The target was the endoribonuclease YbeY from the Patescibacteria group.

Target sequence: MRIEFYYLPKSINLDFLKKVIGIVLREEKKIDSEINVIFLSKRQIEKLNFNYRKKQESTDVLSFKADNQFSTEDRNYLGELVVCFPYIKDNAKQFEQSLKKELASVLIHGVLHLLGYNHEIRGKDSKIMMAKQEKYLLII

Starting minibinder: QRVFDFTDDEQIAALEVLAEMIEAALEGEEEEDDDDDDDTAEYSEEEVRRLARRLRRRLRALKRRRRRR

Co-folded model of the target and the binder:
Amino acid sequence: MRIEFYYLPKSINLDFLKKVIGIVLREEKKIDSEINVIFLSKRQIEKLNFNYRKKQESTDVLSFKADNQFSTEDRNYLGELVVCFPYIKDNAKQFEQSLKKELASVLIHGVLHLLGYNHEIRGKDSKIMMAKQEKYLLII
Amino acid sequence: QRVFDFTDDEQIAALEVLAEMIEAALEGEEEEDDDDDDDTAEYSEEEVRRLARRLRRRLRALKRRRRRR
């Protein structure tokens, strides 16, 4: 697997992040995948999420799923995860969850979305995605 | 809150902004947010260039797909 991290906050353990993503990719039989993970400030992620103030809550992760178009070079590229660590810290505090667990939860959710799972409310795909997220959190 | 599903137009718009941010960092333009308590890790210029090239390739593919629809 090739997981590249950009602008990673110094307080975050890189090996932990690789472990979390690696568990998901291995269990989903996608161990040869490539992902770019980019950390942005609150201000930066707000610029990306054009409609977030009007239609959606603030977001701690954005997932840009890649379209596989028979390119040999990009065959294993799943896409980008854009992560806002300040929002993850706020959510961990608000939900009284450890920072480590909240970060892992966000990453697992993002990777599952890159793999094509949809968490839209109601329906089989949403229940499957939630069950996988719970399963993978327990393995960590 | 979580992962956001973009329409093709939204994804193109968001990836364009992201690519511009990454390219600006290569040119030495820094965007500081004094209200943000992020600590920043160091990264090589070559890694950032590789990311920028990947993002631009992704954008070209999305724009081609949009035209065929």
């Amino acid at each position: 697997m090739r997981i590249e991290f950009y602008y990673l906050p110094k307080s975050i353990n890189l090996d932990f992040l690789k472990k979390v993503i690696g568990i998901v990719l291995r269990e989903e039989k996608k161990i040869d995948s490539e992902i770019n993970v980019i950390f942005l400030s609150k201000r930066q992620i707000e610029k990306l999420n054009f409609n977030y103030r009007k239609k959606q809550e603030s977001t701690d992760v954005l997932s840009f799923k890649a379209d596989n178009q028979f390119s040999t070079e990009d065959r294993n590229y799943l896409g980008e995860l854009v992560v806002c660590f300040p929002y993850i810290k706020d959510n961990a505090k608000q939900f009284e969850q450890s920072l480590k667990k909240e970060l892992a939860s966000v990453l697992i959710h993002g990777v599952l979305h890159l793999l094509g799972y949809n968490h839209e409310i109601r329906g089989k795909d949403s229940k499957i995605m939630m069950a996988k997220q719970e399963k993978y959190l327990l393995i960590i | 809150q979580r992962v956001f599903d973009f329409t093709d137009d939204e994804q193109i718009a968001a990836l364009e902004v992201l690519a511009e941010m990454i390219e600006a960092a290569l040119e030495g333009e820094e965007e500081e947010d004094d209200d943000d308590d992020d600590d920043t890790a160091e990264y090589s210029e070559e890694e950032v260039r590789r990311l920028a090239r990947r993002l631009r390739r992704r954008l070209r593919a999305l724009k081609r797909r949009r035209r065929r629809r």

All structures and all effects of sequence changes described here were computed, not measured.

With R54P and R58F, the binder was expected to bind far less tightly. Both arginines lay in its second helix, where R54 formed salt bridges with target E34 and D74, and R58 paired with target E80 and hydrogen-bonded to the F64 backbone. The mutant could not be placed reliably on the target. Lost charge pairing and a helix-breaking proline were both plausible causes, and the starting design remained the template.

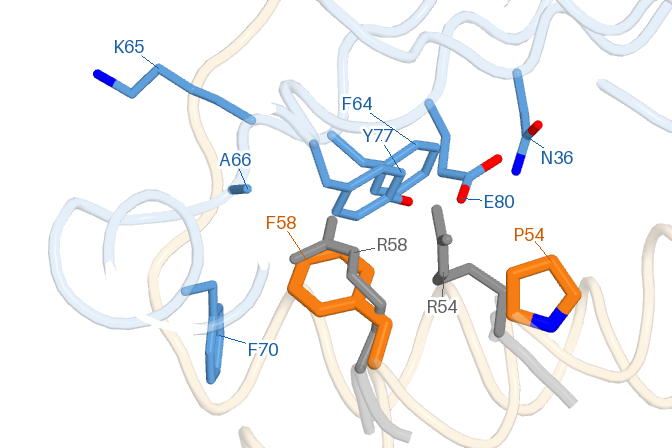
R58F and R54P near target F64, Y77 and E80, with old side chains gray, new ones orange and target residues blue. Each close-up shows one of several predicted models, with close polar atoms joined by dashes; the text goes by what most predictions agree on, which may be fewer bonds.

According to the prediction, A14L and I22M made the binder no better or worse at holding the target. In the first helix, A14 had touched target F64, and the longer leucine also reached L48 and Y52. Methionine kept isoleucine's contact with target Y7. There was evidently room for larger hydrophobic groups, but the template stayed unchanged.

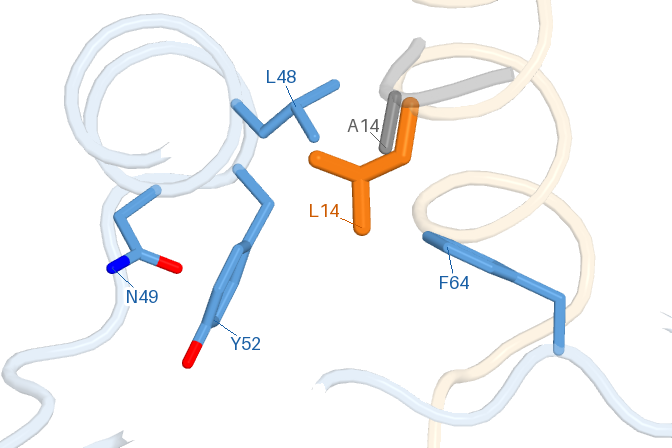
A14L with target L48, Y52 and F64.

The D38T and L51Y mutant showed reduced predicted binding and was dropped. Binder D38, in a loop, had only grazed target P9 and F85, and threonine made no lasting contact. In the second helix, tyrosine retained leucine's contacts with target Y6, N36 and I38 and added a hydrogen bond to E80, but binder L55 lost its hold on that glutamate. The ring may have crowded its neighbor, although the loop swap could also have contributed.

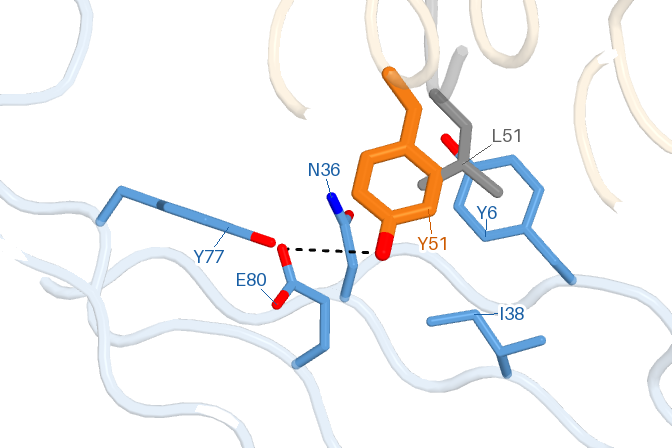
L51Y with target Y6, N36, I38 and E80.

With R50Q and R65N, the binder was expected to bind just as tightly, and the template was kept. Glutamine removed a positive charge from the second helix that had sat near the target's R2. Farther along, asparagine gave up a salt bridge to target D67 and touched F70 instead. Relief of a repulsion may have offset loss of an attraction, or neither may have mattered much.

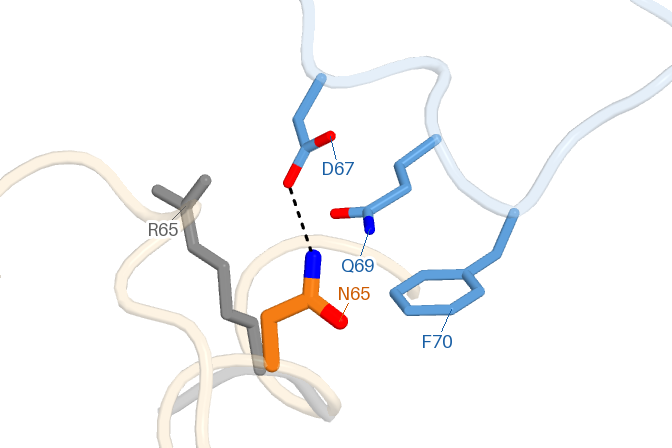
R65N with target D67, Q69 and F70.

According to the prediction, V3G and Q11R left the binder's grip about the same. Glycine abolished the N-terminal loop's valine contacts with target H109 and H113. Q11, in the first helix, had rested against target F64 and hydrogen-bonded to the K65 backbone; arginine merely brushed K65, while binder R58 picked up a bond to that backbone. Neither original side chain appeared essential, but neither swap was adopted.

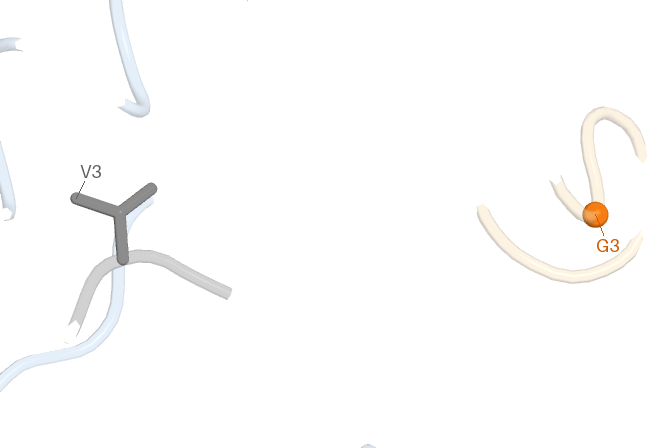
V3G, with the old binder superimposed on the new pose and no target residue near enough to draw.

The D39M and L55Y mutant showed sharply reduced predicted binding and was discarded. Binder D39 had been a loop residue lying against target K10, and L55 a helical residue against target E80. No trustworthy pose emerged, so new contacts could not explain the result. Removing an acid beside a lysine, or forcing a ring into a leucine's space, could each have been costly.

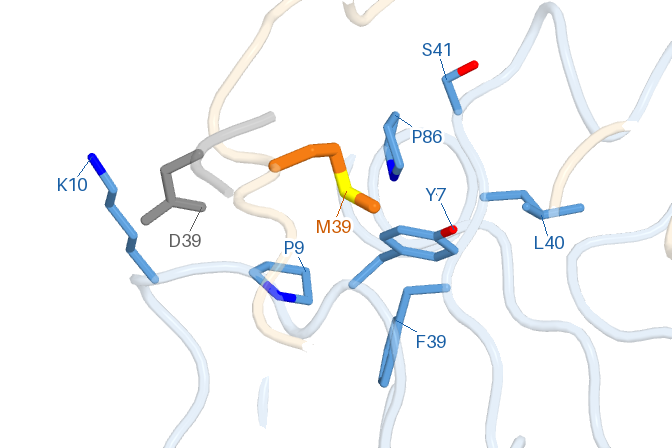
D39M with target Y7, P9 and K10.

With F4L and L51F, the binder was expected to bind less tightly, so the template stood. In the N-terminal loop, leucine traded faint contacts with target L62, S63 and H113 for one with E120. F51 kept the contacts with target Y6, N36 and I38 and reached E80, while binder R58 moved its backbone hydrogen bond from target F64 to K65. Both aromatic swaps at 51 had now appeared in poorer mutants, suggesting that leucine fitted better, though neither was tested alone.

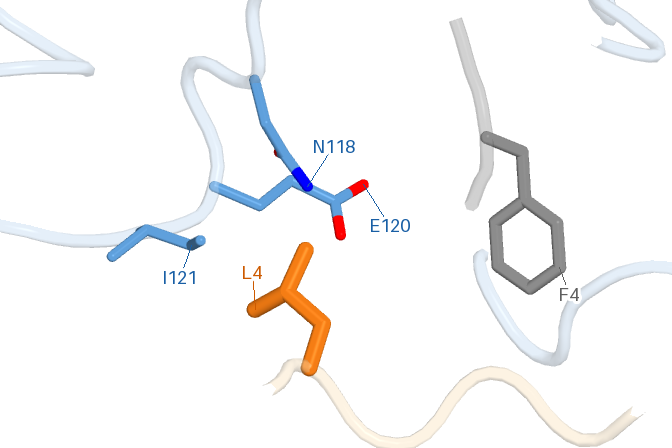
F4L near target N118, E120 and I121, with the old binder superimposed on the new pose.

According to the prediction, L15V and V17I made the binder worse at holding the target, and both were rejected. In the first helix, the shorter V15 no longer reached target F64, and I17 kept L48 but lost K47. Binder Q11 also lost its hydrogen bond to target K65. Looser packing was a likely cause, perhaps compounded by valine's modest helix propensity.

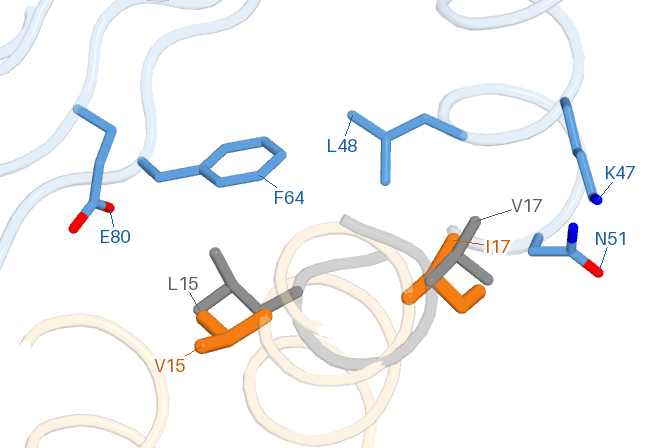
V17I and L15V with target K47, L48 and F64.

The Q1S and L18F mutant showed essentially unchanged predicted binding and did not replace the template. Serine, like glutamine, made only glancing contact at the N-terminus. In the first helix, phenylalanine preserved leucine's contacts with target I38 and L48 and extended to V82. This hydrophobic patch apparently accepted a ring without rewarding it.

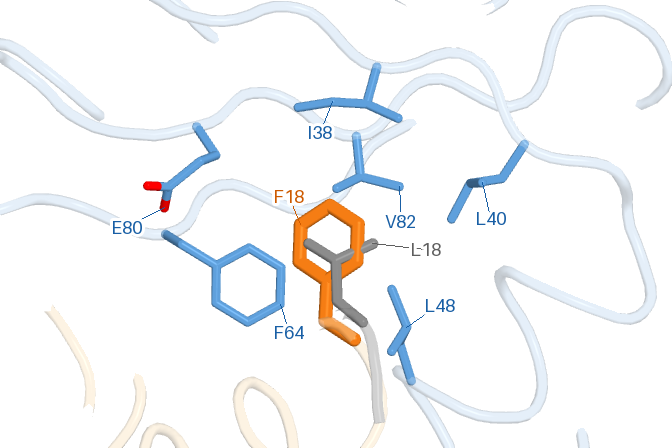
L18F with target I38, L48 and V82.

With F6M and A14M, the binder was expected to bind about as tightly as before. Methionine at loop position 6 still lay against target F64. M14 spread from F64 to target L48, Y52 and L62, while binder Q11 lost its bond to target K65. The broader hydrophobic contact brought no net gain in this pairing, and the template was retained.

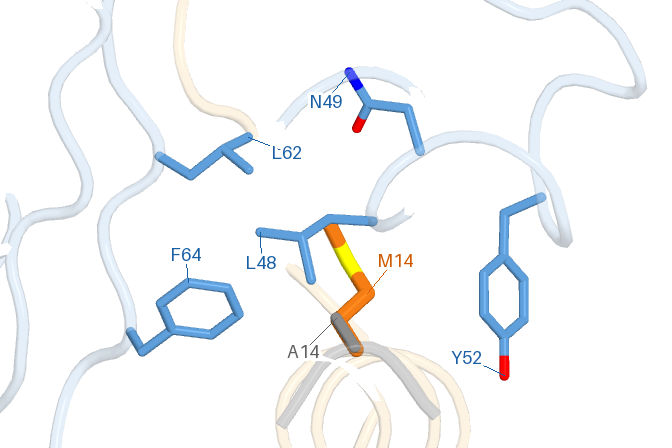
A14M with target L48, Y52, L62 and F64.

According to the prediction, F4Y and E32A neither helped nor hurt binding, and they were set aside. Tyrosine settled against target L62, which phenylalanine had only skimmed. Alanine removed a marginal contact between the binder's acidic loop and target R43. Both original residues had been peripheral, which probably explained the tolerance.

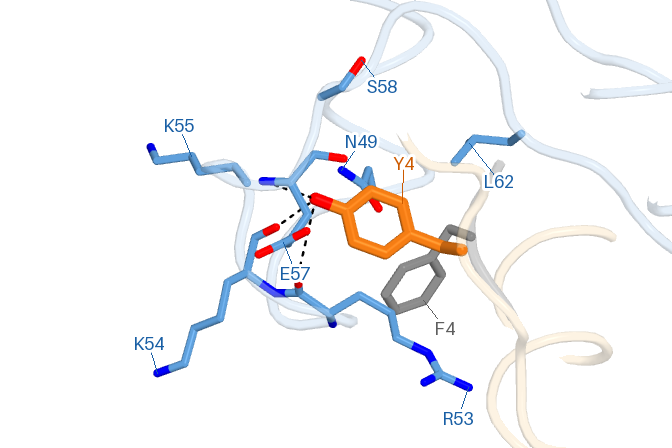
F4Y with target R53, E57 and L62.

The E31Y and R57K mutant showed similar predicted binding to the template, which stayed in place. Tyrosine lost another faint loop contact with target R43. In the second helix, lysine preserved arginine's salt bridge to target D74 and added one to E73, as might be expected of a flexible cation facing an acidic loop.

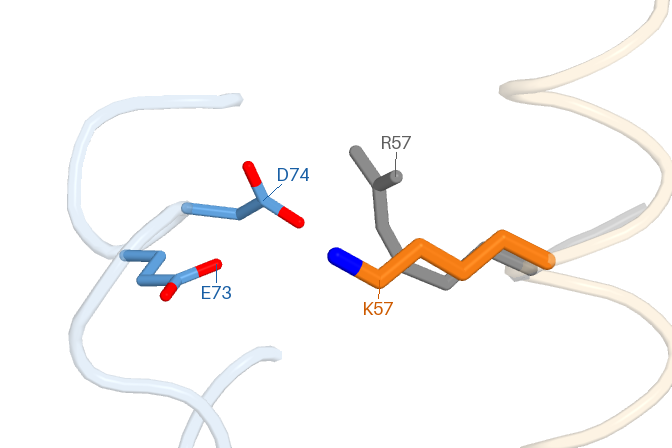
R57K with target E73 and D74.

With R2I and R57P, the binder was expected to bind much less tightly, and the mutant was abandoned. Near the N-terminus, binder R2 had made a backbone hydrogen bond to target T59; isoleucine leaned on H109 instead. Proline lost the salt bridge to target D74. Lacking an amide hydrogen, it may also have distorted the second helix, but its effect could not be separated from that of R2I.

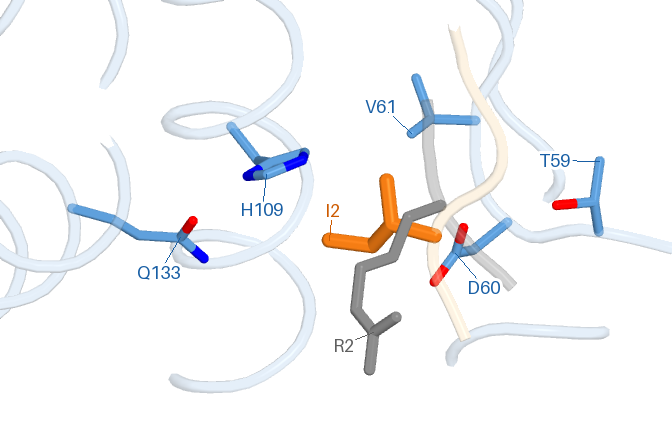
R2I with target T59, D60 and H109.

According to the prediction, E10N and R57H made the binder no better or worse, leaving the template as it was. In the first helix, asparagine met target Y52, whereas glutamate had just grazed N51. Histidine lost the salt bridge to target D74 and only brushed S71 and E73. That bridge thus seemed dispensable, suggesting that the preceding mutant had suffered from backbone distortion or from R2I.

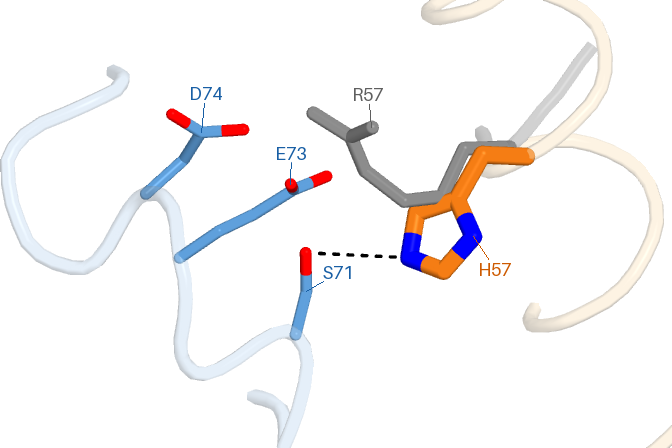
R57H with target S71, E73 and D74.

The Q11D and R50D mutant showed about the same predicted binding, although its pose shifted. D11 gave up target F64 and K65, and D50 removed the like-charge pairing with the target's R2 without gaining a partner. Binder R58 lost its contacts with the target's F64 backbone and A66, while binder R2 and F4 engaged L62. These changes may have balanced out, and the mutant was not carried forward.

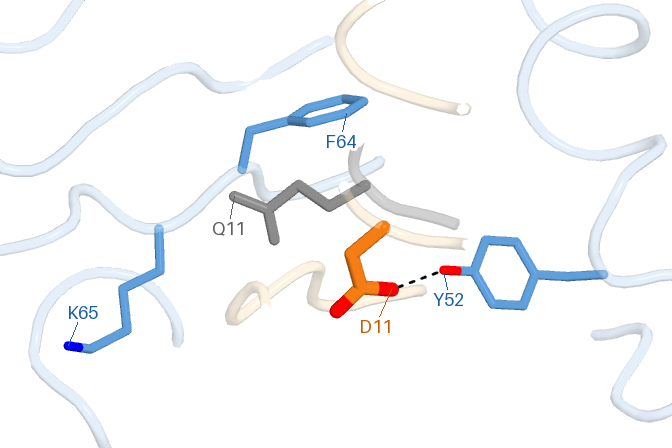
Q11D with target Y52, F64 and K65.

With F6M and L18K, the binder was expected to bind far more weakly, and the template was kept. No dependable pose was found. Since F6M had been tolerated alongside A14M, suspicion fell on the lysine. It put a charge where leucine had met target I38 and L48, and burying a charge among hydrocarbon side chains is costly.

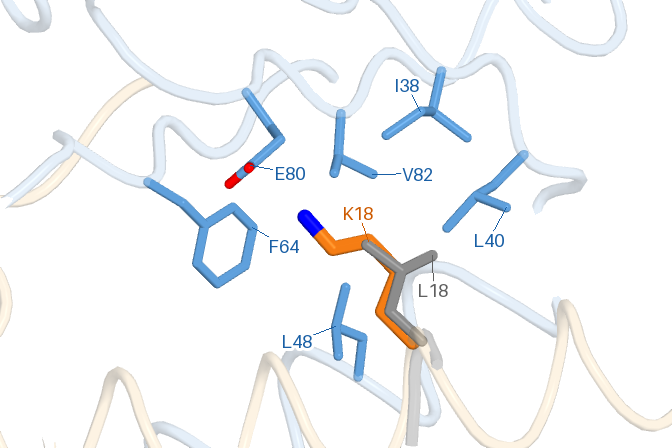
L18K with target I38, L48 and V82.

According to the prediction, A14M and D39E made the binder better at holding the target. M14 contacted target L48 and L62 as well as F64. Glutamate, one methylene longer than aspartate, added a salt bridge and a backbone-to-backbone hydrogen bond with target K10, and nearby binder T40 and Y43 gained contacts with target L8 and F5. Because A14M had given no gain alongside F6M, better loop pairing was an attractive explanation, but D39E was never tested alone. This mutant became the template.

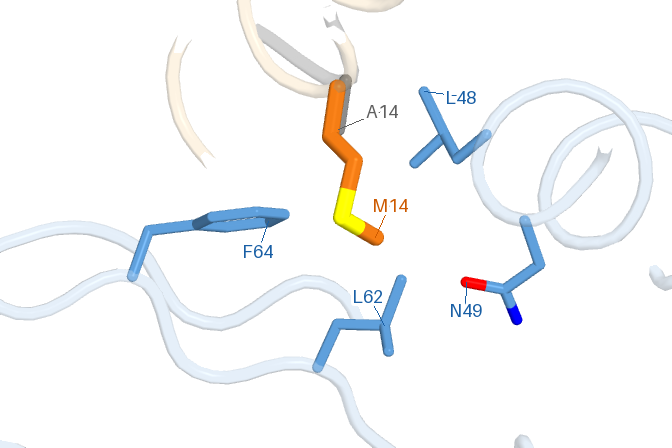
A14M with target L48, L62 and F64.

The D33T and Y43Q mutant showed improved predicted binding over this new template. Threonine gave up the loop aspartate's hydrogen bonds to target S41 and R43. Glutamine, just before the second helix, kept tyrosine's contacts with target Y6 and Y7, including the Y7 backbone bond, but released F5 and L8. Binder T40 gained target P9, and binder R57 gained E73. The swapped residues themselves lost contacts, so their interactions did not explain the improvement; the loop may simply have settled more comfortably. Both swaps were kept.

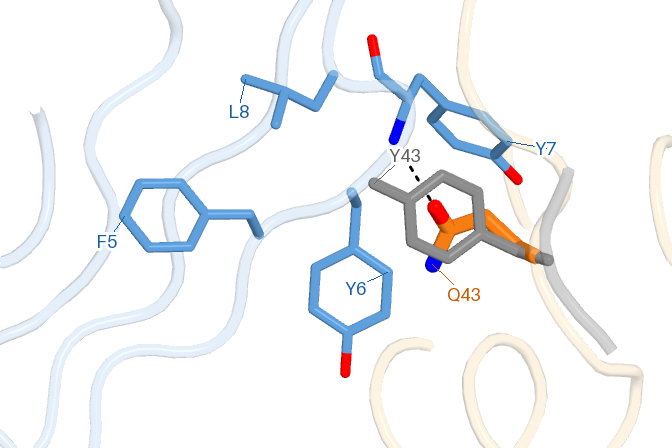
Y43Q with target F5, Y6, Y7 and L8.

This last mutant, carrying A14M, D33T, D39E and Y43Q, was the best design overall. It had a confidently modelled interface and was predicted to bind far better than the starting design.

Final sequence: QRVFDFTDDEQIAMLEVLAEMIEAALEGEEEETDDDDDETAEQSEEEVRRLARRLRRRLRALKRRRRRR

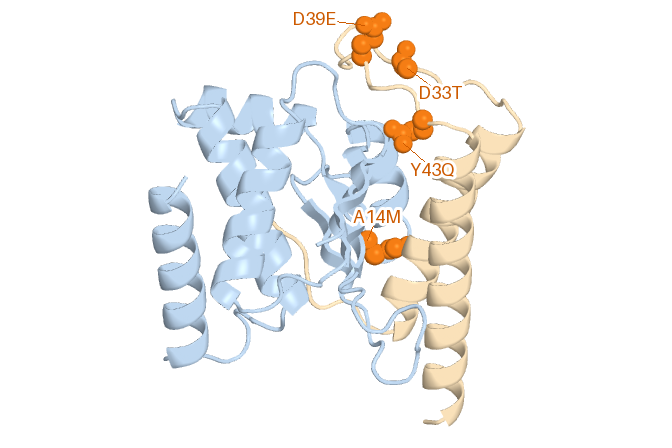
The final complex, with the target pale blue, the binder pale orange and side chains changed from the start as orange spheres.

Against this target, the predictions favored a hydrophobic first helix, with binder M14, L15, V17 and M21 covering the surface around target K47, L48, L62 and F64, and leucine or phenylalanine at 18. On the second helix, they favored leucines at 51 and 55, with arginines at 54 and 58 facing target E34, D74 and E80. In the connecting loop, the preferred combination had glutamate at 39 paired with target K10, backbone bonds to target L8 and K10, glutamine at 43 and threonine at 33. Binder positions 11, 50 and 65 were more forgiving. The changes to avoid, all inferred from paired swaps, were proline in the second helix, a charge at 18, aromatic rings at 51 or 55, and a shorter side chain at 15.